Substitutions in a minibinder against a cupin domain-containing protein

The target is a cupin domain-containing protein from a Gammaproteobacteria bacterium.

Target sequence: MSKTSRPHLIRAAEIKALPEQQHLHQFNRRAVRMTRGLGTAAGLERIGIHLIRLPPGHDSTQFHSHSADEEFIYILEGRAIAEIGDLECEVGPGDFIGLPVPSPAHNLRNSFAEDCHYLVGGERNPLDVVDYPRIRRSMLKRPRRWVNWDDLNEID

Starting binder sequence: SKSVSELLRSVKRRKRRLQEQFKKAKASPSTARDIRLNFLQVEVLIRSVEKRLALGASAKVSRRYIRLIRVILRYVQDKLEAAAASSSSSS

The predicted pose of the binder on its target:
């Protein structure tokens, strides 16, 4: 039996040594973030946990909501504007955003001069459907496919 | 127009019919795994609609999820029809 052993404890210095991966969102050119995958580094399969650096002028993602996956965001450094449904508010170090199912669509924008650092975690339900109301599309994960809401009117 | 509850019952009936059809099908192992995953996807969406109904949430999202369920069930139906056509070929 060949199994890859993952550490249970990853020290801060080891985390800093992980390469940042750039994450871009297909439908939002402002959505650029730098990601370190903590959950994957520790061998987590059902929970996604990432350390994020969100540069000035960028969004975390496209404004979206989940059908099944719960999500949270915890701000470590810097500031961002949180969009949560119709709410728009500044968040900063120590603030927590919990996103149960159902919850409003959400996004973070960094409208400030410094990087915003946060921990994001969420379930990795392969059956989760992600809605993107501002672009009127949904993503199904398996097989991965995009569904335009306008095309749904012809399904009966 | 039909209520969310009526639409939900309709897709549940169609799901059950396709599940019975699947039990009889001679799909390949990979096709069967694909079909099972898609049935689970439908179940997640049904649960999401049921939770939204219980919470009194807007019907708009629920109606969209029901339309998504129909897309998935059509995909499953097409897979089952293709499997049936393949099993009827000389081999």
């Amino acid at each position: 039996m060949s199994k890859t052993s993952r550490p249970h404890l990853i020290r801060a210095a080891e985390i800093k040594a992980l390469p940042e991966q750039q994450h871009l969102h297909q439908f939002n050119r402002r959505a650029v973030r730098m990601t370190r995958g903590l959950g994957t580094a520790a061998g987590l399969e059902r929970i996604g946990i990432h350390l994020i650096r969100l540069p000035p002028g960028h969004d975390s993602t496209q404004f979206h909501s989940h059908s099944a996956d719960e999500e949270f965001i915890y701000i470590l450094e810097g500031r961002a504007i949180a969009e949560i449904g119709d709410l728009e508010c500044e968040v900063g170090p120590g603030d927590f955003i919990g996103l149960p199912v159902p919850s409003p669509a959400h996004n973070l924008r960094n409208s400030f001069a410094e990087d915003c650092h946060y921990l994001v975690g969420g379930e990795r339900n392969p059956l989760d459907v992600v809605d993107y109301p501002r672009i009127r599309r949904s993503m199904l994960k398996r097989p991965r496919r995009w569904v335009n809401w306008d095309d749904l009117n012809e399904i009966d | 127009s039909k209520s969310v509850s009526e639409l939900l019952r309709s897709v549940k009936r169609r799901k059950r019919r396709l599940q019975e059809q699947f039990k009889k099908a001679k799909a390949s192992p990979s096709t069967a795994r694909d079909i099972r995953l898609n049935f689970l996807q439908v179940e997640v969406l049904i649960r999401s609609v049921e939770k939204r109904l219980a919470l009194g949430a807007s019907a708009k999202v629920s109606r969209r999820y029901i339309r998504l369920i129909r897309v998935i069930l059509r995909y499953v139906q097409d897979k089952l029809e293709a499997a049936a056509a393949s099993s009827s070929s000389s081999s």

All structures and binding outcomes described here are computer predictions, not measurements.

The first variant carries L40V/Y65T. In the starting design, which serves as the initial baseline, L40 in helix 2 only grazes target L127, while Y65 in helix 3 lies against target S67 and D131 and hydrogen bonds to D131. The variant is predicted to bind worse. V40 rests against L127, but binder V44 loses that contact, and T65 makes no lasting contact with the target. Threonine is probably too short to reach the tyrosine's partners, although the two substitutions cannot be separated.

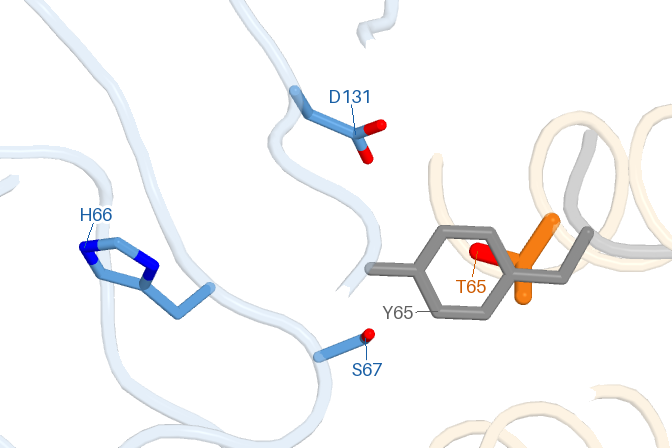
Y65T beside target H66, S67 and D131, with the old side chain in gray, the new one in orange and target residues in blue. Dashes in these pictures mark polar contacts in a single prediction; the discussion ignores those that don't recur across predictions.

L40F/L68A changes the same peripheral leucine together with L68, which sits in helix 3 against target V147 and L152. This pair ranks far lower than the baseline. The variant cannot be placed reliably on the target, so its contacts are unknown. Alanine would leave much of a hydrophobic patch uncovered, which is a plausible cause, but the larger F40 may also contribute.

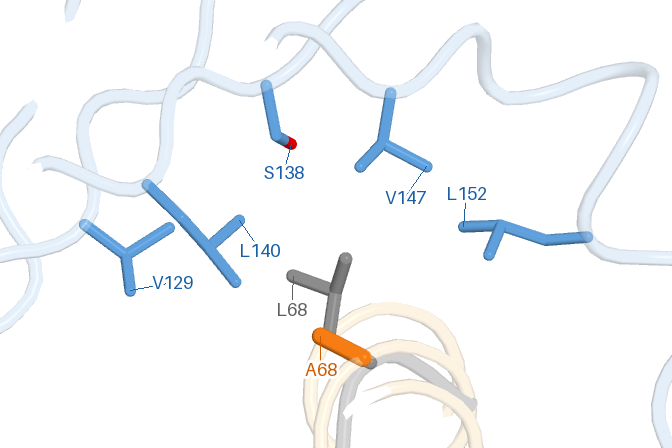
L68A, overlaid on the baseline pose, with target V129, S138, L140, V147 and L152.

Q21R replaces a helix 1 glutamine that has no persistent contact with the target. The substitution is predicted to be neutral and is not retained. R21 also stays clear of the interface, which probably explains the tolerance. Elsewhere, binder R33 comes near the like-charged target R142, with no evident cost.

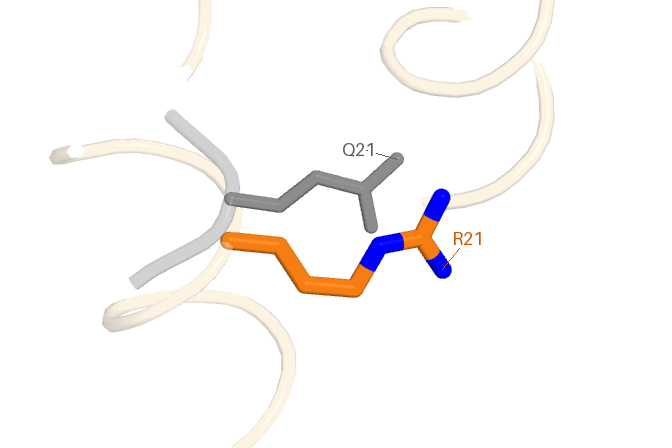
Q21R, with no target residue close enough to be shown.

K15R/S58D alters a helix 1 lysine and a loop serine, neither of which engages the target. The variant ranks about level with the baseline, which stays unchanged. Neither R15 nor D58 finds a partner, so the added negative charge appears to matter little at this position.

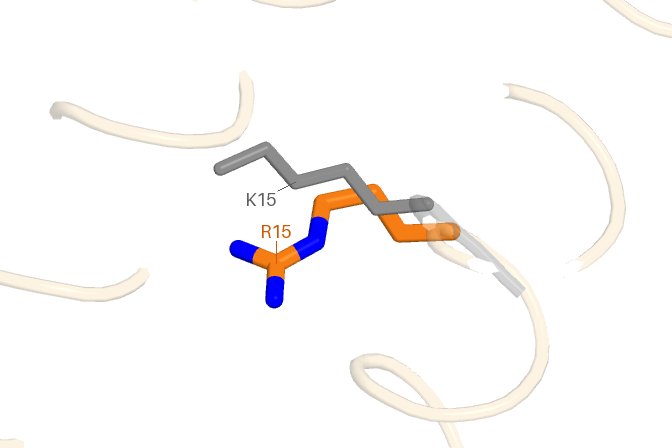
K15R, with no target residue within range of the view.

In K51E/R67H, the helix 2 lysine being replaced hydrogen bonds to the backbone of target V101 and lies along V101 and P102. Binder R67, in helix 3, contacts target L152. The combination is predicted to be deleterious. H67 keeps the L152 contact and adds a hydrogen bond to target D156, but E51 disengages and binder Q41 no longer rests against target L127. Glutamate is shorter than lysine and cannot donate a hydrogen bond to a backbone carbonyl, so the loss at position 51 may outweigh the gain at 67.

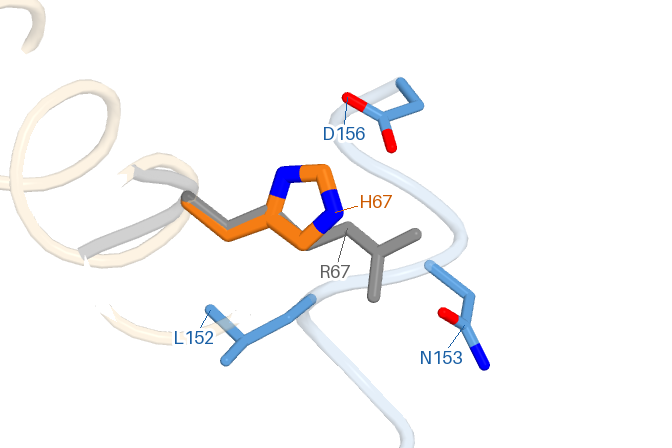
R67H with target L152, N153 and D156.

I72K substitutes a helix 3 isoleucine that sits against target L140. It is predicted to bind worse, and no dependable binding mode emerges. The likely reason is that a charged amine is costly to bury against a leucine, particularly with the positive target R145 nearby.

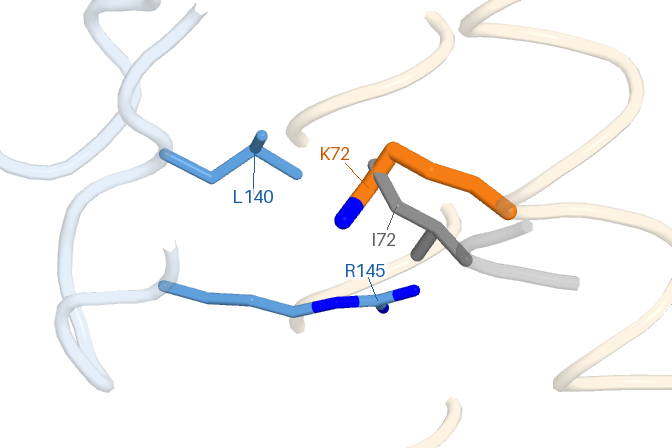
I72K with target L140 and R145.

N38Q/L40Y enlarges two helix 2 residues: N38, which hydrogen bonds to target R145, and L40, at the edge of target L127. The variant ranks lower. Q38 preserves the hydrogen bond and Y40 makes fuller contact with L127, so the contacts do not account for the decline.

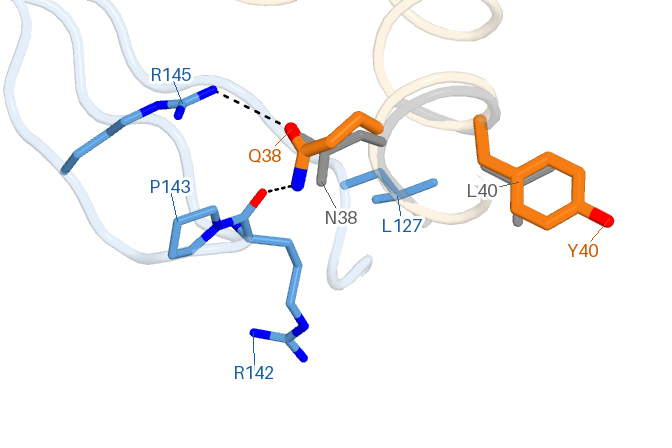
N38Q/L40Y with target L127, R142, P143 and R145.

L55V/L68Y replaces the helix 2 leucine that touches target P102 and the helix 3 leucine that covers target V147 and L152. Predicted binding is worse than for the baseline. V55 still meets P102, and Y68 extends its contacts to target V129 and S138, with hydrogen bonds to S138 and W149. However, binder K51 loses its hold on V101 and P102. The bulky ring may shift the binder, or the shorter valine may disturb the neighboring lysine. In either case, the extra contacts at position 68 do not compensate.

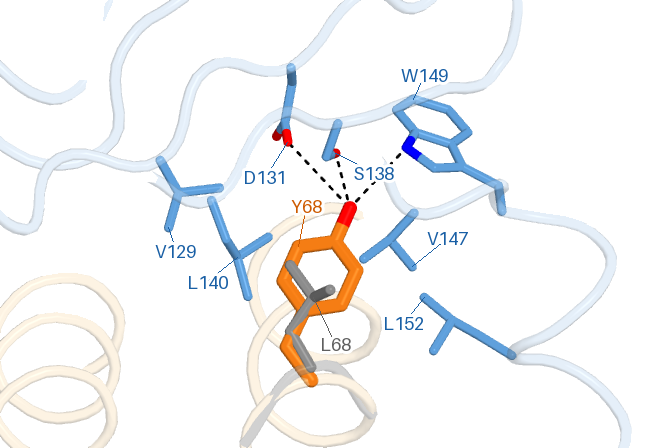
L68Y with target V129, D131, S138, L140, V147, W149 and L152.

L68V/Y75H shortens the leucine facing target V147 and L152 and changes a helix 3 tyrosine that has no regular partner at this stage. The pair is predicted to be deleterious, and the position of the binder on the target becomes uncertain. Valine has less reach than leucine and is less suited to a helix, which could explain the result, though an effect of H75 is not excluded.

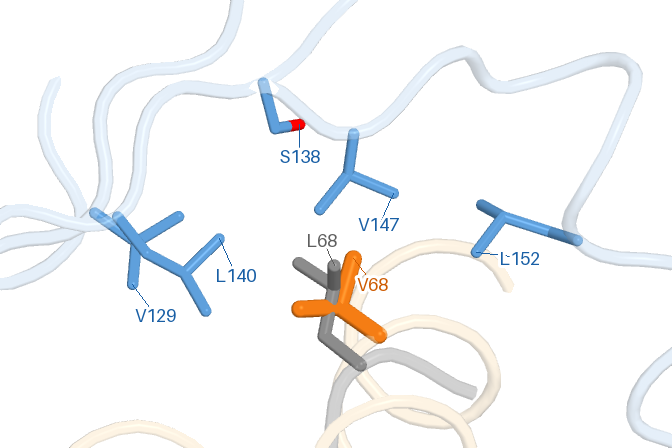
L68V with target V129, S138, L140, V147 and L152.

V71Y changes a helix 3 valine that makes only marginal contact with target L152. The substitution is predicted to be beneficial and becomes the new baseline. Y71 lies against both V147 and L152 of the target, suggesting that the ring covers hydrophobic surface that valine cannot reach. The gain comes even though binder Y65 loses its hydrogen bond to target D131.

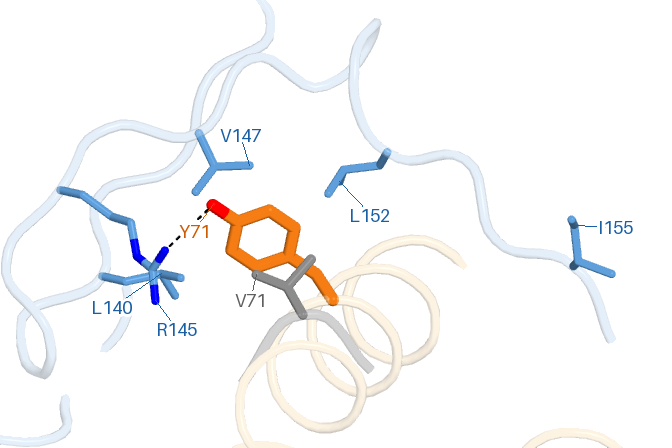
V71Y with target L140, R145, V147, L152 and I155.

Y65F/Y71V removes the hydroxyl from Y65, which now contacts only target S67, and reverts the tyrosine lying on target V147 and L152. The variant ranks below the new baseline. F65 maintains the S67 contact, whereas V71 reaches L152 but not V147. The reversion is the likelier cause, in agreement with the effect of V71Y alone.

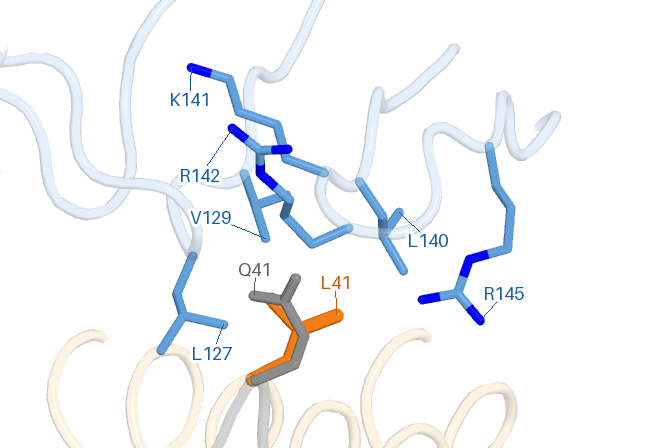
Y71V with target L140, R145, V147, L152 and I155.

Q41L/L55G, also made on the V71Y baseline, changes two helix 2 residues. Q41 contacts target L127 and hydrogen bonds to its backbone, and L55 touches target P102. The variant is predicted to bind far worse. L41 contacts target L127, V129 and L140 but cannot form the hydrogen bond, and G55 leaves P102 altogether. Both losses may matter, as may the tendency of glycine to destabilize helices.

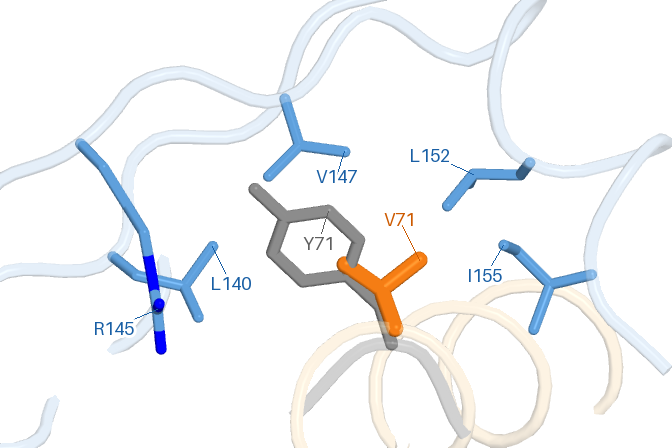
Q41L with target L127, V129, L140, K141, R142 and R145.

R64I/R67G removes two arginines from helix 3. R64 forms a salt bridge with target D131 and lies against W149, while R67 contacts target L152. The variant ranks far higher and is adopted as the baseline. I64 retains the W149 contact without the salt bridge, and G67 only brushes target L152 and I155. Binder Y71 loses contact with L152, but Q41 gains hydrogen bonds to the backbone of target K141 and R142, and N38 settles against R142. Removing long, charged side chains from a largely hydrophobic surface may let the binder seat more closely, although neither substitution can be credited alone.

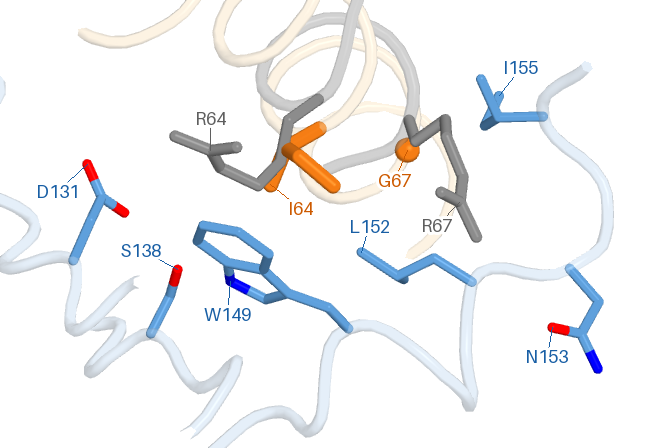
R64I/R67G with target D131, S138, W149, L152, N153 and I155.

S48Y/Y65K alters two residues that face target S67. In this baseline, S48 in helix 2 hardly reaches it, while Y65 contacts S67 and D131 and is again hydrogen bonded to D131. The pair is predicted to bind better and is carried into the baseline. Y48 spans target S67, V101 and P102, and K65 hydrogen bonds to S67 and forms a salt bridge with D131. Binder N38 also trades its contact with target R142 for a hydrogen bond to that residue's backbone. The two changes may be complementary, with the ring covering the target's loops and the lysine supplying the positive partner that D131 lost with R64I.

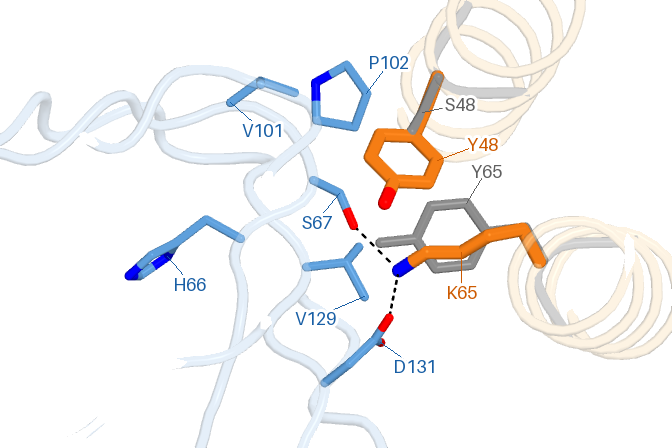
S48Y/Y65K with target H66, S67, V101, P102, V129 and D131.

Q41D replaces a glutamine that now hydrogen bonds to the backbone of target L127, K141 and R142 and rests against L127 and R142. The substitution is predicted to be strongly deleterious. D41 forms a salt bridge with target R145 but gives up the backbone bonds, while binder L68 and I72 lose contact with target L140 and P143, respectively. Aspartate is shorter than glutamine and, like the leucine tried earlier, has no side-chain donor. The site therefore appears to need the reach and hydrogen bonding of the amide.

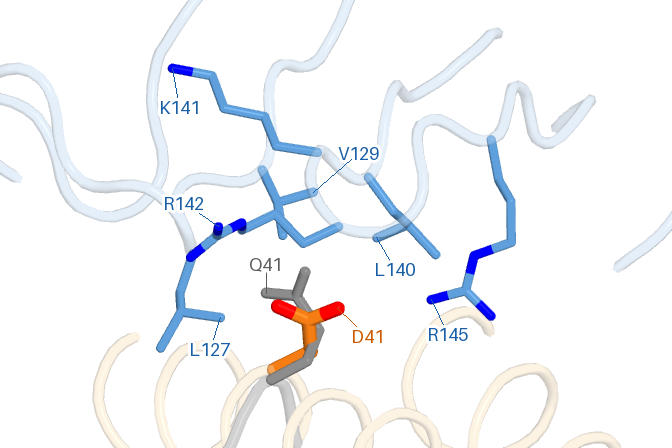
Q41D with target L127, V129, L140, K141, R142 and R145.

L68F changes a leucine that in the current baseline is surrounded by target S138, L140, V147 and L152. It ranks far lower. F68 touches the same residues, but the hydrogen bonds from binder N38 to target R142 and from Q41 to K141 disappear, as does the contact between binder I72 and target P143. Binder D34 gains a salt bridge with R142, while K60 approaches the like-charged target R136. These scattered changes suggest that the ring is too large for the site and displaces the binder.

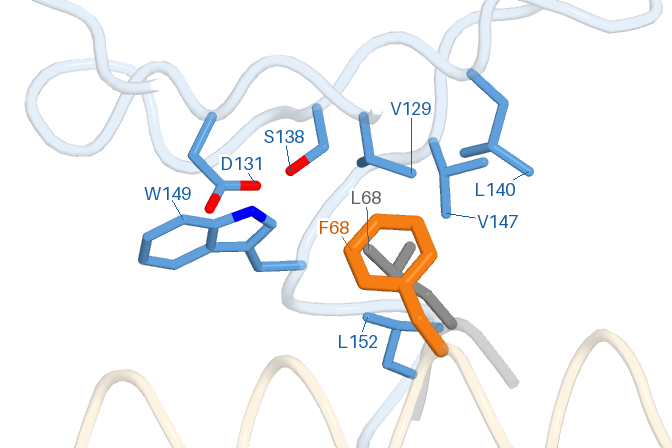
L68F with target V129, D131, S138, L140, V147, W149 and L152.

L68Q puts a polar side chain in place of the same leucine, amid target S138, L140, V147 and L152. The variant is predicted to bind worse. Q68 hydrogen bonds to target D131 and S138 but abandons the hydrophobic contacts, and binder N38 and Q41 lose their bonds to the backbone of target R142 and L127, respectively. The new polar interactions probably cannot replace the burial of a well-fitting leucine.

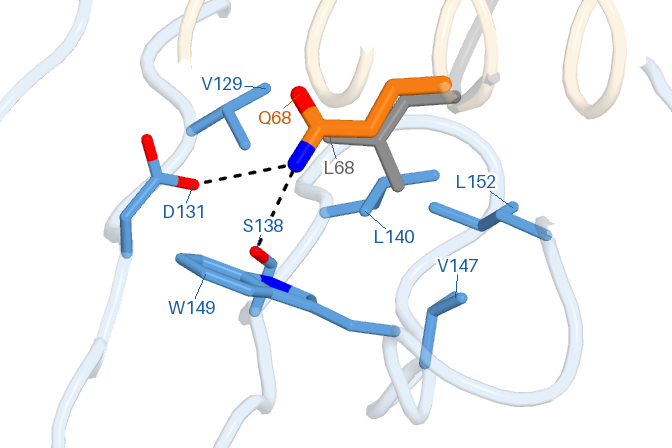
L68Q with target V129, D131, S138, L140, V147, W149 and L152.

The best design overall carries S48Y/R64I/Y65K/R67G/V71Y. It ranks far higher than the starting design, and its interface is predicted with confidence.

Final binder sequence: SKSVSELLRSVKRRKRRLQEQFKKAKASPSTARDIRLNFLQVEVLIRYVEKRLALGASAKVSRIKIGLIRYILRYVQDKLEAAAASSSSSS

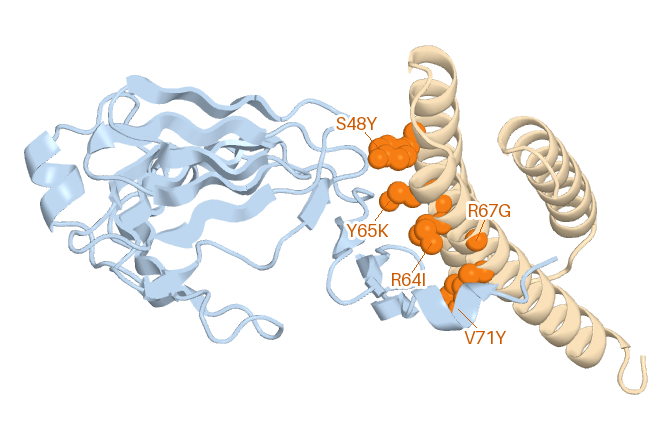
The final complex, with the target in pale blue, the binder in pale orange and side chains that differ from the start as orange spheres.

The predictions favor a binder whose helix 3 fits closely over the target's hydrophobic patch of L140, V147 and L152. Binder position 68 prefers leucine, since every smaller, aromatic or polar replacement tried, alone or in a pair, ranks lower. Position 71 benefits from tyrosine, which in the final design covers L140 and V147 and hydrogen bonds to target R145. Position 72 favors isoleucine over lysine beside target L140 and P143. Isoleucine at 64, against target W149, together with glycine at 67 is preferred to two arginines.

On helix 2, the predictions favor glutamine at 41 to hydrogen bond with the backbone of target L127, K141 and R142. Tyrosine at 48 suits the surface formed by target S67, V101 and P102 when paired with lysine at 65 opposite target D131. K51 and L55 are best kept against the V101 and P102 loop, although the evidence comes only from paired substitutions. The changes tried away from the interface, at 15, 21 and 58, make little predicted difference. The main things to avoid are a size mismatch at 68, polar or charged groups at 68 and 72, and the loss of the backbone hydrogen bonds at 41, even in exchange for a salt bridge.